The target is cob(I)yrinic acid a,c-diamide adenosyltransferase, or possibly one domain of it: MIILYTGDGKGKTTAALGAAIRALGYGERVIIIQFLKSWKTGETLFLEELKKKNKNIEYYHFGSKEFITKKQNIKEARRTSKNVRLINKGDKEKAEKALELFIKKTRQTKQTRKEQQKPFLIVLDEINLTIHFKLLNKRSVLKAIKQASKQGINIILTGRYAPKEFYEIADLITEMKSKKHPFDKGILAKKGIDF

The starting binder is an antibody Fv, made of a heavy and a light variable domain: VH: EVQLVESGGGLVQPGGSLRLSCAASGFTFRSYVMTWVRQAPGKGLEWIGYIIPKVGLTYYASWAKSRSTISRDTSKNTVYLQMGSLRAEDMAVYYCAREVAKEGSYIDAWGQGTTVTVSS VL: AIRMTQSPSSFSASTGDRVTITCQASESIDDELSWYQQKPGKAPKLLIYYADKLQSGVPSRFSGSGSGTDFTLTISSLQPEDFATYYCAQNDSSGYQPTVFGGGTKVEIK

In silico complex, binder last:
């Protein structure tokens, strides 16, 4: 099953983590691969502790401690985040390593043939933006996702600006739309809710 | 056999509006992106916008956003273009097109077009 | 938004000529470029997708090449039915990006 969480509203990563918690609650194996971001949040603190105690979860992050964006978007990004910079060559290399890890984890599933060693769920957090920023080759990503899905692995794709192809391959699509935001009234990000 | 049939063209007055239809057949309608493109007399092709019929997601050219609406009826396999505040420069042949978005994106089928004439 | 610069804008050619049309993107689009043929009074028709892939039913005298920013459509031996206008198009599916057409190249009979 391929699941797409997209849109310009809040909740995409939170929904993916909720699905991961549900799968873990049934004793299933879950892998979370986080693209583009590597800064501390409430969820990253929890996941780092959880992976020490729960053998069914793996958590990897391949990203910047800063929010990255394109030149034309940098002014708007700086309105909503204090640590913003432009995309660089290192960001592409990190995204490629994350994709390589995803492929390796699906290939290892074939070799083991054990159901408990095969991932039940893989979360590709912020993968949509890796294609939007042209950090990853779109066809390579689509091929890897389709091959993993053929093996019975459930996959969650998150991020803004989902490519058209993700709408085609997804079995479930949820679009989070921003209707009202505290920043429109000068309310800053709140610890424990926004980060 | 893929078919795209545009209708609803004709003569409109400046400041008026148009409502075009595109009836699709010969393929799984909700599996493709549907696109509107226009061509003024003697000019090149100009993209207007698209819709993803599966979810109703639309995206428009910046010049078209404020006065255009693309919609669909999946039960009729039909895409619509509404455009208001028409001007002389909106005189064109309007094409409906099917867009493949599997491993990358491209338009693989075009309708015959419907002509919109804007005159006083 | 990405700009597509197509050249030449027009030219005259004879049946049997080798014809080359170029298209340049303002930034890299990898291989997400397509070529279309349009005859007077007709809808455009897809020739080439993904820069170099020939659409089913298109004669093999048509070929595409290039990646990144520079792309070429070649007609190896021009036929009478090939006198038309040719458009390149970038159709970026990375999300919320417009489709961008080149300005067109008119191939006229000499």

Binder residues carry the prefix H: for the heavy chain or L: for the light, and target residues have none. Numbering runs sequentially along each chain and follows no antibody scheme. Every structure and every change in binding here comes from a computer model judging predicted interfaces, not from measurement.

The site is built from helices and the loops beside them, and it is rich in positive charge. Target Lys164 lies against H:Val33, H:Tyr50 and H:Ala101 and forms a salt bridge with H:Glu99. Nearby, Tyr167 meets the greasy side chains of H:Ile52, H:Val55 and H:Leu57. The light chain faces Lys134, Lys138 and Arg139, pairing them with L:Asp92, L:Glu32 and L:Asp31 respectively. Each design below is made from, and compared with, the best so far, which we call the working design.

## Design 1: L:Ser94

Swapping L:serine 94 to lysine gives a poorer predicted binder. The serine, in CDR-L3, rests against Ile131, while the lysine version cannot be placed on the target with confidence. A long, positive side chain may be hard to fit here, especially with Lys134 close by.

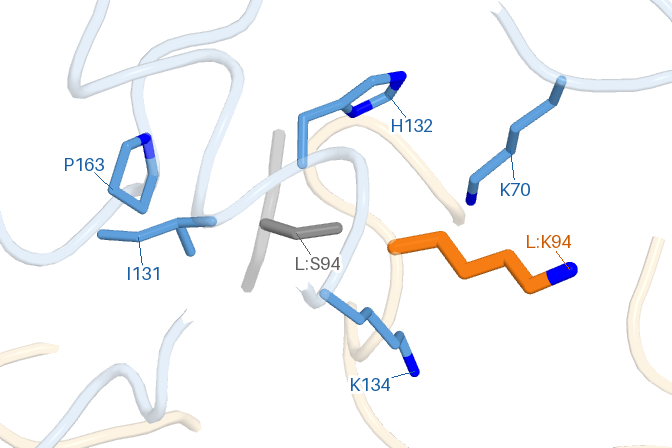
L:Ser94 to lysine, overlaid on the earlier pose near Ile131, His132 and Lys134, with the old side chain gray, the new one orange and target residues blue. The close-ups each come from a single predicted structure, whose polar contacts are dashed; some don't hold up in repeat predictions, and the text doesn't count them.

## Design 2: L:Tyr50

With L:tyrosine 50 to arginine, the design is a far poorer predicted binder. This CDR-L2 tyrosine lies against Arg139, and aromatic rings make good partners for arginine's flat, charged end. The swap leaves no reliable pose to inspect, but trading the ring for a like charge is a plausible cause. The starting design stays in place.

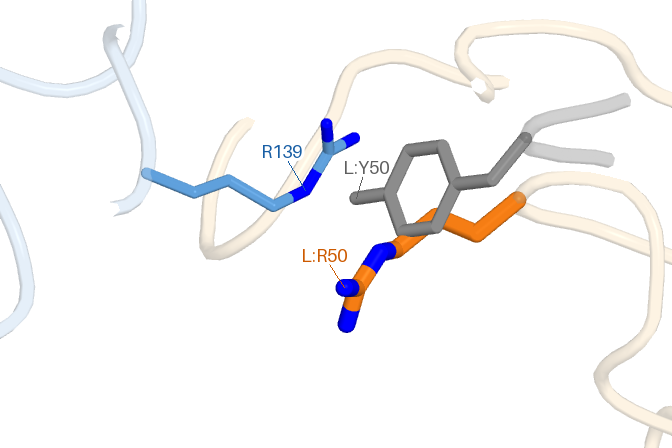
L:Tyr50 to arginine, beside target Arg139.

## Design 3: H:Tyr50

Changing H:tyrosine 50 to phenylalanine produces a better predicted binder. Both rings press against Lys164 from CDR-H2, and they differ only by a hydroxyl. Elsewhere, H:Ser105 gains a backbone hydrogen bond to Glu165, L:Glu27 a salt bridge with Lys134, and L:Asp30 a hydrogen bond to Asn137.

Perhaps the plain ring suits the lysine's hydrocarbon stem and lets the whole Fv settle a little differently. This becomes the working design.

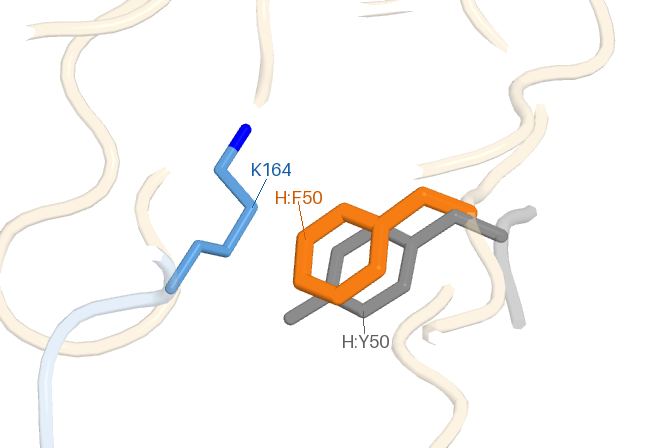
H:Tyr50 to phenylalanine, beside target Lys164.

## Design 4: H:Leu57 and L:Asp31

Two swaps come together, H:leucine 57 to valine and L:aspartate 31 to serine, and the result is a far poorer predicted binder. Beforehand, the leucine contacts Tyr167 and the CDR-L1 aspartate pairs with Arg139. Afterwards, the model finds no convincing arrangement. Valine has less reach and serine has no charge, so either could contribute.

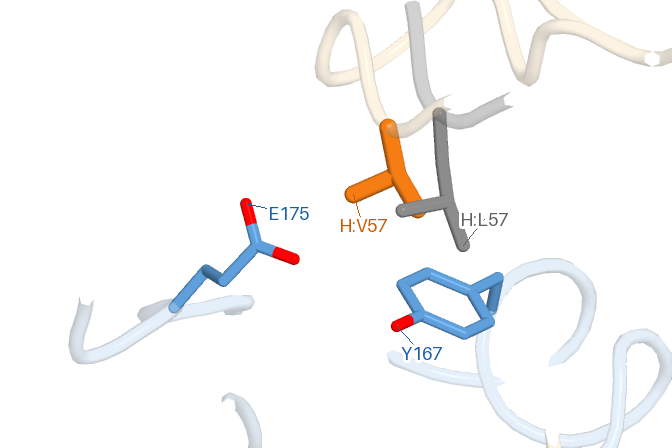
H:Leu57 to valine, with target Tyr167 and Glu175.

## Design 5: H:Gly104

A poorer predicted binder follows from H:glycine 104 to isoleucine. In the working design, this CDR-H3 glycine only grazes Lys138, Arg139, Leu142 and Glu165. Isoleucine, for all its bulk, merely brushes Lys138 and Glu165.

Meanwhile, H:Glu103 loses its backbone hydrogen bond to Arg139, H:Ile52 comes away from Lys164, and L:Glu27 parts from Lys134. The branched side chain seems to disturb the fit without offering anything in return.

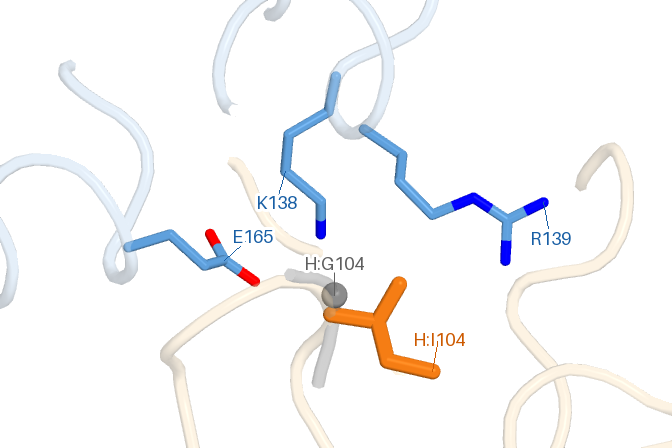
H:Gly104 to isoleucine, among target Lys138, Arg139 and Glu165.

## Design 6: H:Gly104 again

Taking H:glycine 104 to histidine also makes a poorer predicted binder. The histidine forms a backbone hydrogen bond to Glu165, but the links from H:Glu103 to Arg139 and from L:Glu27 to Lys134 disappear again, as does the one from L:Asp30 to Asn137. Since greasy and polar replacements both cost contacts, the loop probably depends on glycine's small size or backbone freedom. The glycine stays.

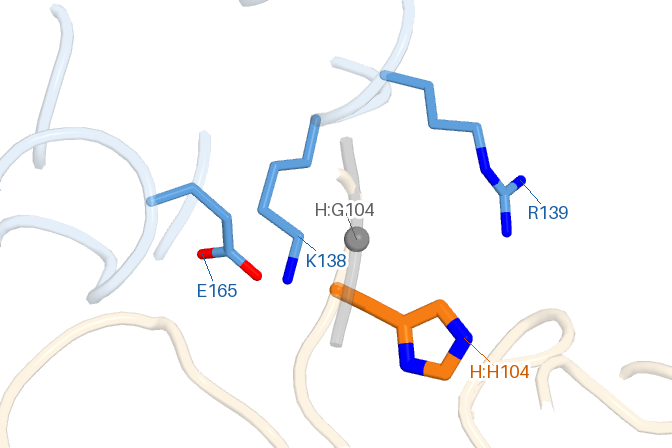
H:Gly104 to histidine, among target Lys138, Arg139 and Glu165.

## Design 7: L:Asp30 and L:Ser94

Combining L:aspartate 30 to tryptophan with L:serine 94 to glycine yields a better predicted binder. Where the CDR-L1 aspartate hydrogen-bonds to Asn137, tryptophan spreads across Lys134, Leu136 and Asn137 in a target loop. Glycine gives up the serine's contact with Ile131 and bonds to His132, backbone to backbone.

The neighbors rearrange too. L:Ser28 gains a backbone hydrogen bond to Lys134. L:Asp92 loses its salt bridge with that lysine but gains a backbone hydrogen bond to Lys138 and packing against Lys164, while L:Ser93 lets go of both Lys138 and Lys164.

A broad ring may cover the target loop well, and glycine may let CDR-L3 draw closer, but the credit cannot be divided. Both swaps enter the working design.

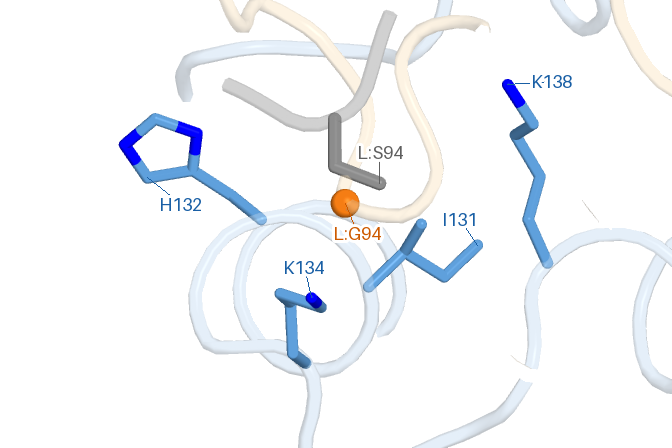
L:Ser94 to glycine, with target Ile131, His132, Lys134 and Lys138.

## Design 8: L:Tyr50 and L:Asp92

The pairing of L:tyrosine 50 to tryptophan and L:aspartate 92 to serine is a poorer predicted binder. Tryptophan lies against Arg139 just as tyrosine does. Serine keeps the backbone hydrogen bond to Lys138, but loses the aspartate's salt bridges with Lys138 and Lys164 and its packing on the latter.

New hydrogen bonds appear from H:Ser105 to Lys164 and from L:Tyr96 to Tyr167, while those from L:Ser28 to Lys134 and from L:Gly94 to His132 vanish. The missing charge is a likely suspect, though this pair alone cannot establish that.

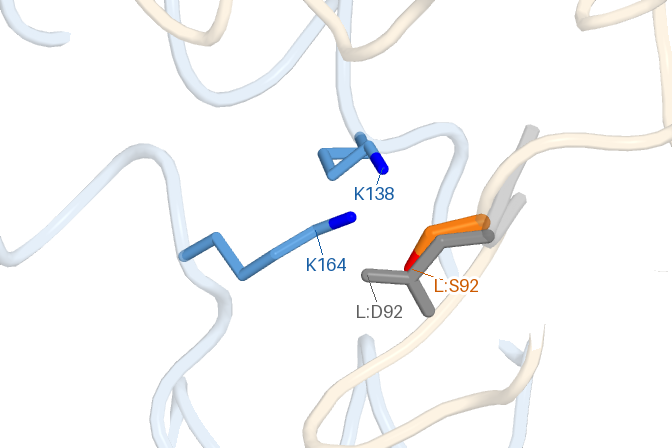
L:Asp92 to serine in the double swap, with target Lys138 and Lys164.

## Design 9: L:Asp92

On its own, L:aspartate 92 to serine still gives a poorer predicted binder. The same salt bridges go, along with the backbone hydrogen bonds from L:Ser28 to Lys134 and from L:Gly94 and L:Gly95 to His132.

The aspartate sits near the like-charged Glu165, but its attraction to the lysines apparently outweighs that and may hold CDR-L3 in place. This swap is enough to cause a setback, so the effect of tryptophan at L:50 remains open. Neither is kept.

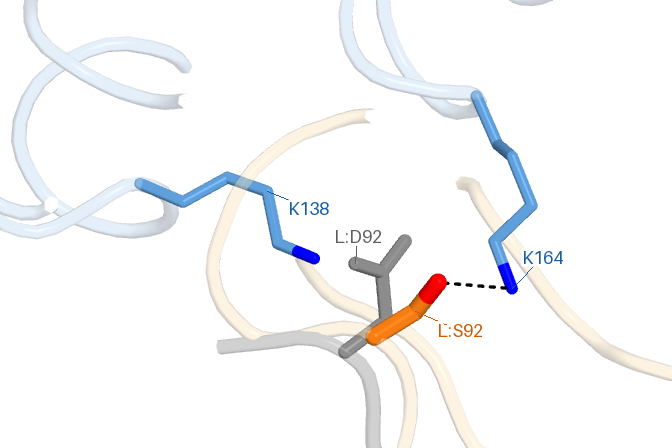
L:Asp92 to serine alone, with target Lys138 and Lys164.

## Design 10: L:Tyr96

Turning L:tyrosine 96 to glutamate leaves a poorer predicted binder. Either residue touches Tyr161, but with glutamate, L:Asp92 loses its salt bridge to Lys164, L:Ser93 its hydrogen bond to Lys134, and L:Gln97 its bond to the His132 backbone. Although the site is positive overall, this corner is aromatic, and a ring probably supports CDR-L3 better than a flexible acid does.

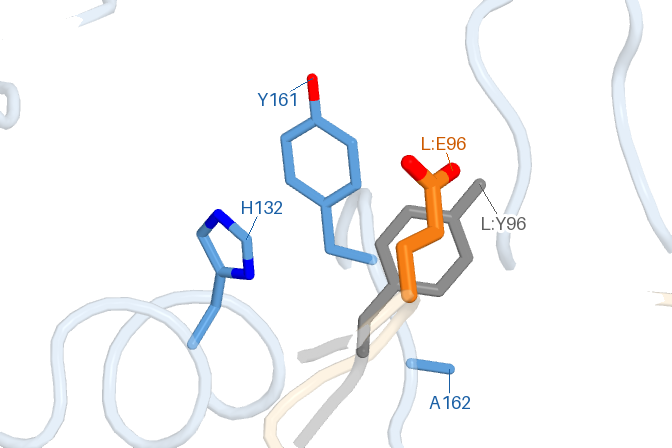
L:Tyr96 to glutamate, near target His132, Tyr161 and Ala162.

## Design 11: H:Leu57

After H:leucine 57 to serine, the design is a comparable predicted binder. Packing against Tyr167 gives way to a hydrogen bond with Glu175 on a target strand, and H:Glu103 loses a salt bridge with Lys146. The gain and losses seem to balance, and the working design keeps leucine.

This tolerance hints that losing L:Asp31 is the larger problem in design 4, although valine here is never tested alone.

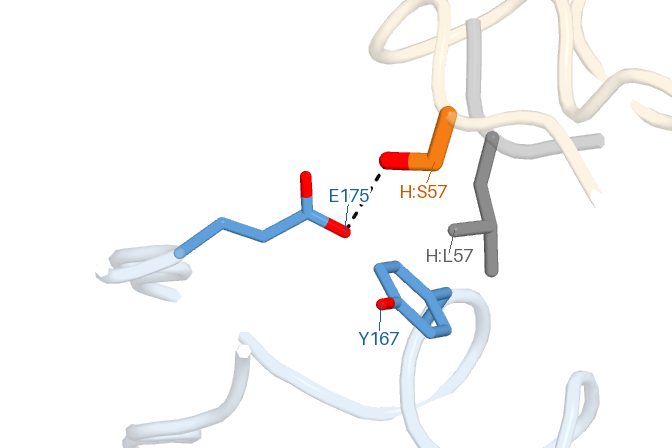
H:Leu57 to serine, with target Tyr167 and Glu175.

## Design 12: H:Ser105

The swap of H:serine 105 to histidine makes a far poorer predicted binder. The serine's backbone hydrogen-bonds to Glu165, whereas the histidine design has no trustworthy pose. Histidine could in principle make the same backbone bond, so its size is the likelier trouble, as at neighboring H:Gly104.

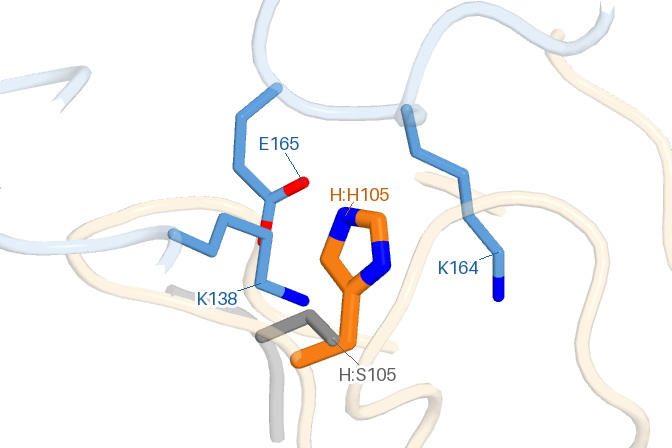
H:Ser105 to histidine, near target Lys138, Lys164 and Glu165.

## Design 13: H:Val33 and L:Ser93

Together, H:valine 33 to aspartate and L:serine 93 to threonine give a far poorer predicted binder. In the working design, the CDR-H1 valine sits against Lys164 and the serine hydrogen-bonds to Lys134. With both changed, the model cannot settle on a pose.

An acid beside a lysine sounds attractive, but it removes a nonpolar contact and adds charge where H:Glu99 and L:Asp92 already supply it. Threonine's extra methyl could also crowd CDR-L3, and the two effects cannot be separated.

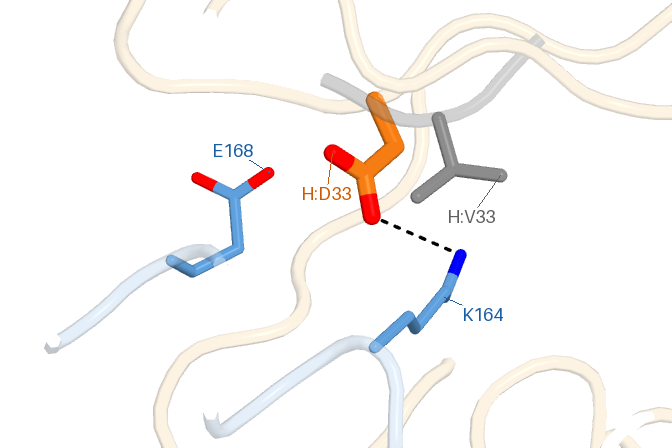
H:Val33 to aspartate, near target Lys164 and Glu168.

## Design 14: L:Pro98

From L:proline 98 to aspartate comes a better predicted binder. Neither residue makes lasting contact with the target, so the contacts do not explain the gain. A change in the shape of CDR-L3, or extra negative charge facing a positive site, is possible. The swap is kept.

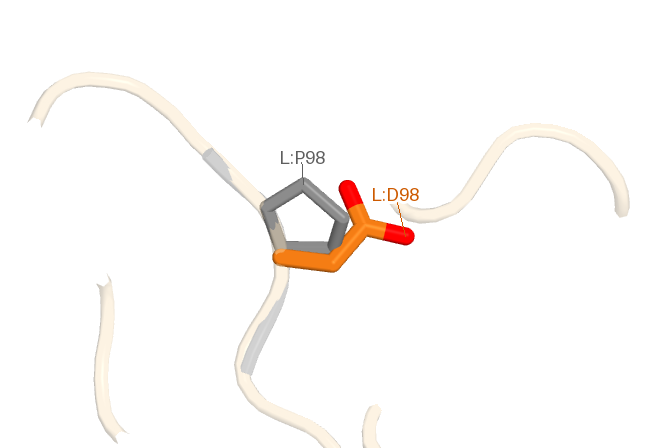
L:Pro98 to aspartate, with no target residue close enough to be drawn.

## What this target wants

The best design overall is design 14, which carries H:Phe50, L:Trp30, L:Gly94 and L:Asp98. It is a far better predicted binder than the start, and its interface is modelled with confidence.

Its sequence is: VH: EVQLVESGGGLVQPGGSLRLSCAASGFTFRSYVMTWVRQAPGKGLEWIGFIIPKVGLTYYASWAKSRSTISRDTSKNTVYLQMGSLRAEDMAVYYCAREVAKEGSYIDAWGQGTTVTVSS VL: AIRMTQSPSSFSASTGDRVTITCQASESIWDELSWYQQKPGKAPKLLIYYADKLQSGVPSRFSGSGSGTDFTLTISSLQPEDFATYYCAQNDSGGYQDTVFGGGTKVEIK

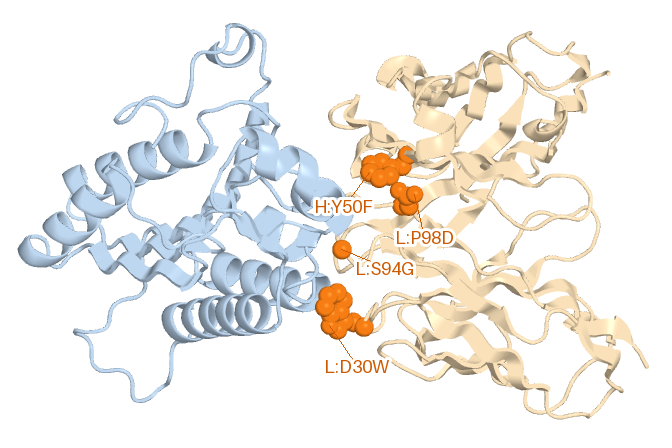
The whole final complex, with the target pale blue, the binder pale orange and the side chains that differ from the start shown as orange spheres.

The predictions favor a binder that answers both halves of Lys164, with nonpolar packing from H:Val33, H:Phe50, H:Ile52 and H:Ala101 and negative charge from H:Glu99 and L:Asp92. They also favor acids facing the other basic residues: L:Glu27 at Lys134, L:Glu32 at Lys138 and L:Asp31 at Arg139. Of these acids, only L:Asp92 is tested alone.

Rings suit L:50 against Arg139 and L:96 against His132 and Tyr161. Tryptophan at L:30 and glycine at L:94 are favored as a pair, and aspartate at L:98 helps for unclear reasons. Small residues are preferred at H:104 and H:105, beside Glu165, while H:57 accepts either leucine or serine.

The predictions argue against positive charge at L:50 or L:94, bulk at H:104 or H:105, and removing the charge at L:92. Even on this basic surface, they favor acids only in the right places, and not in exchange for the ring at L:96.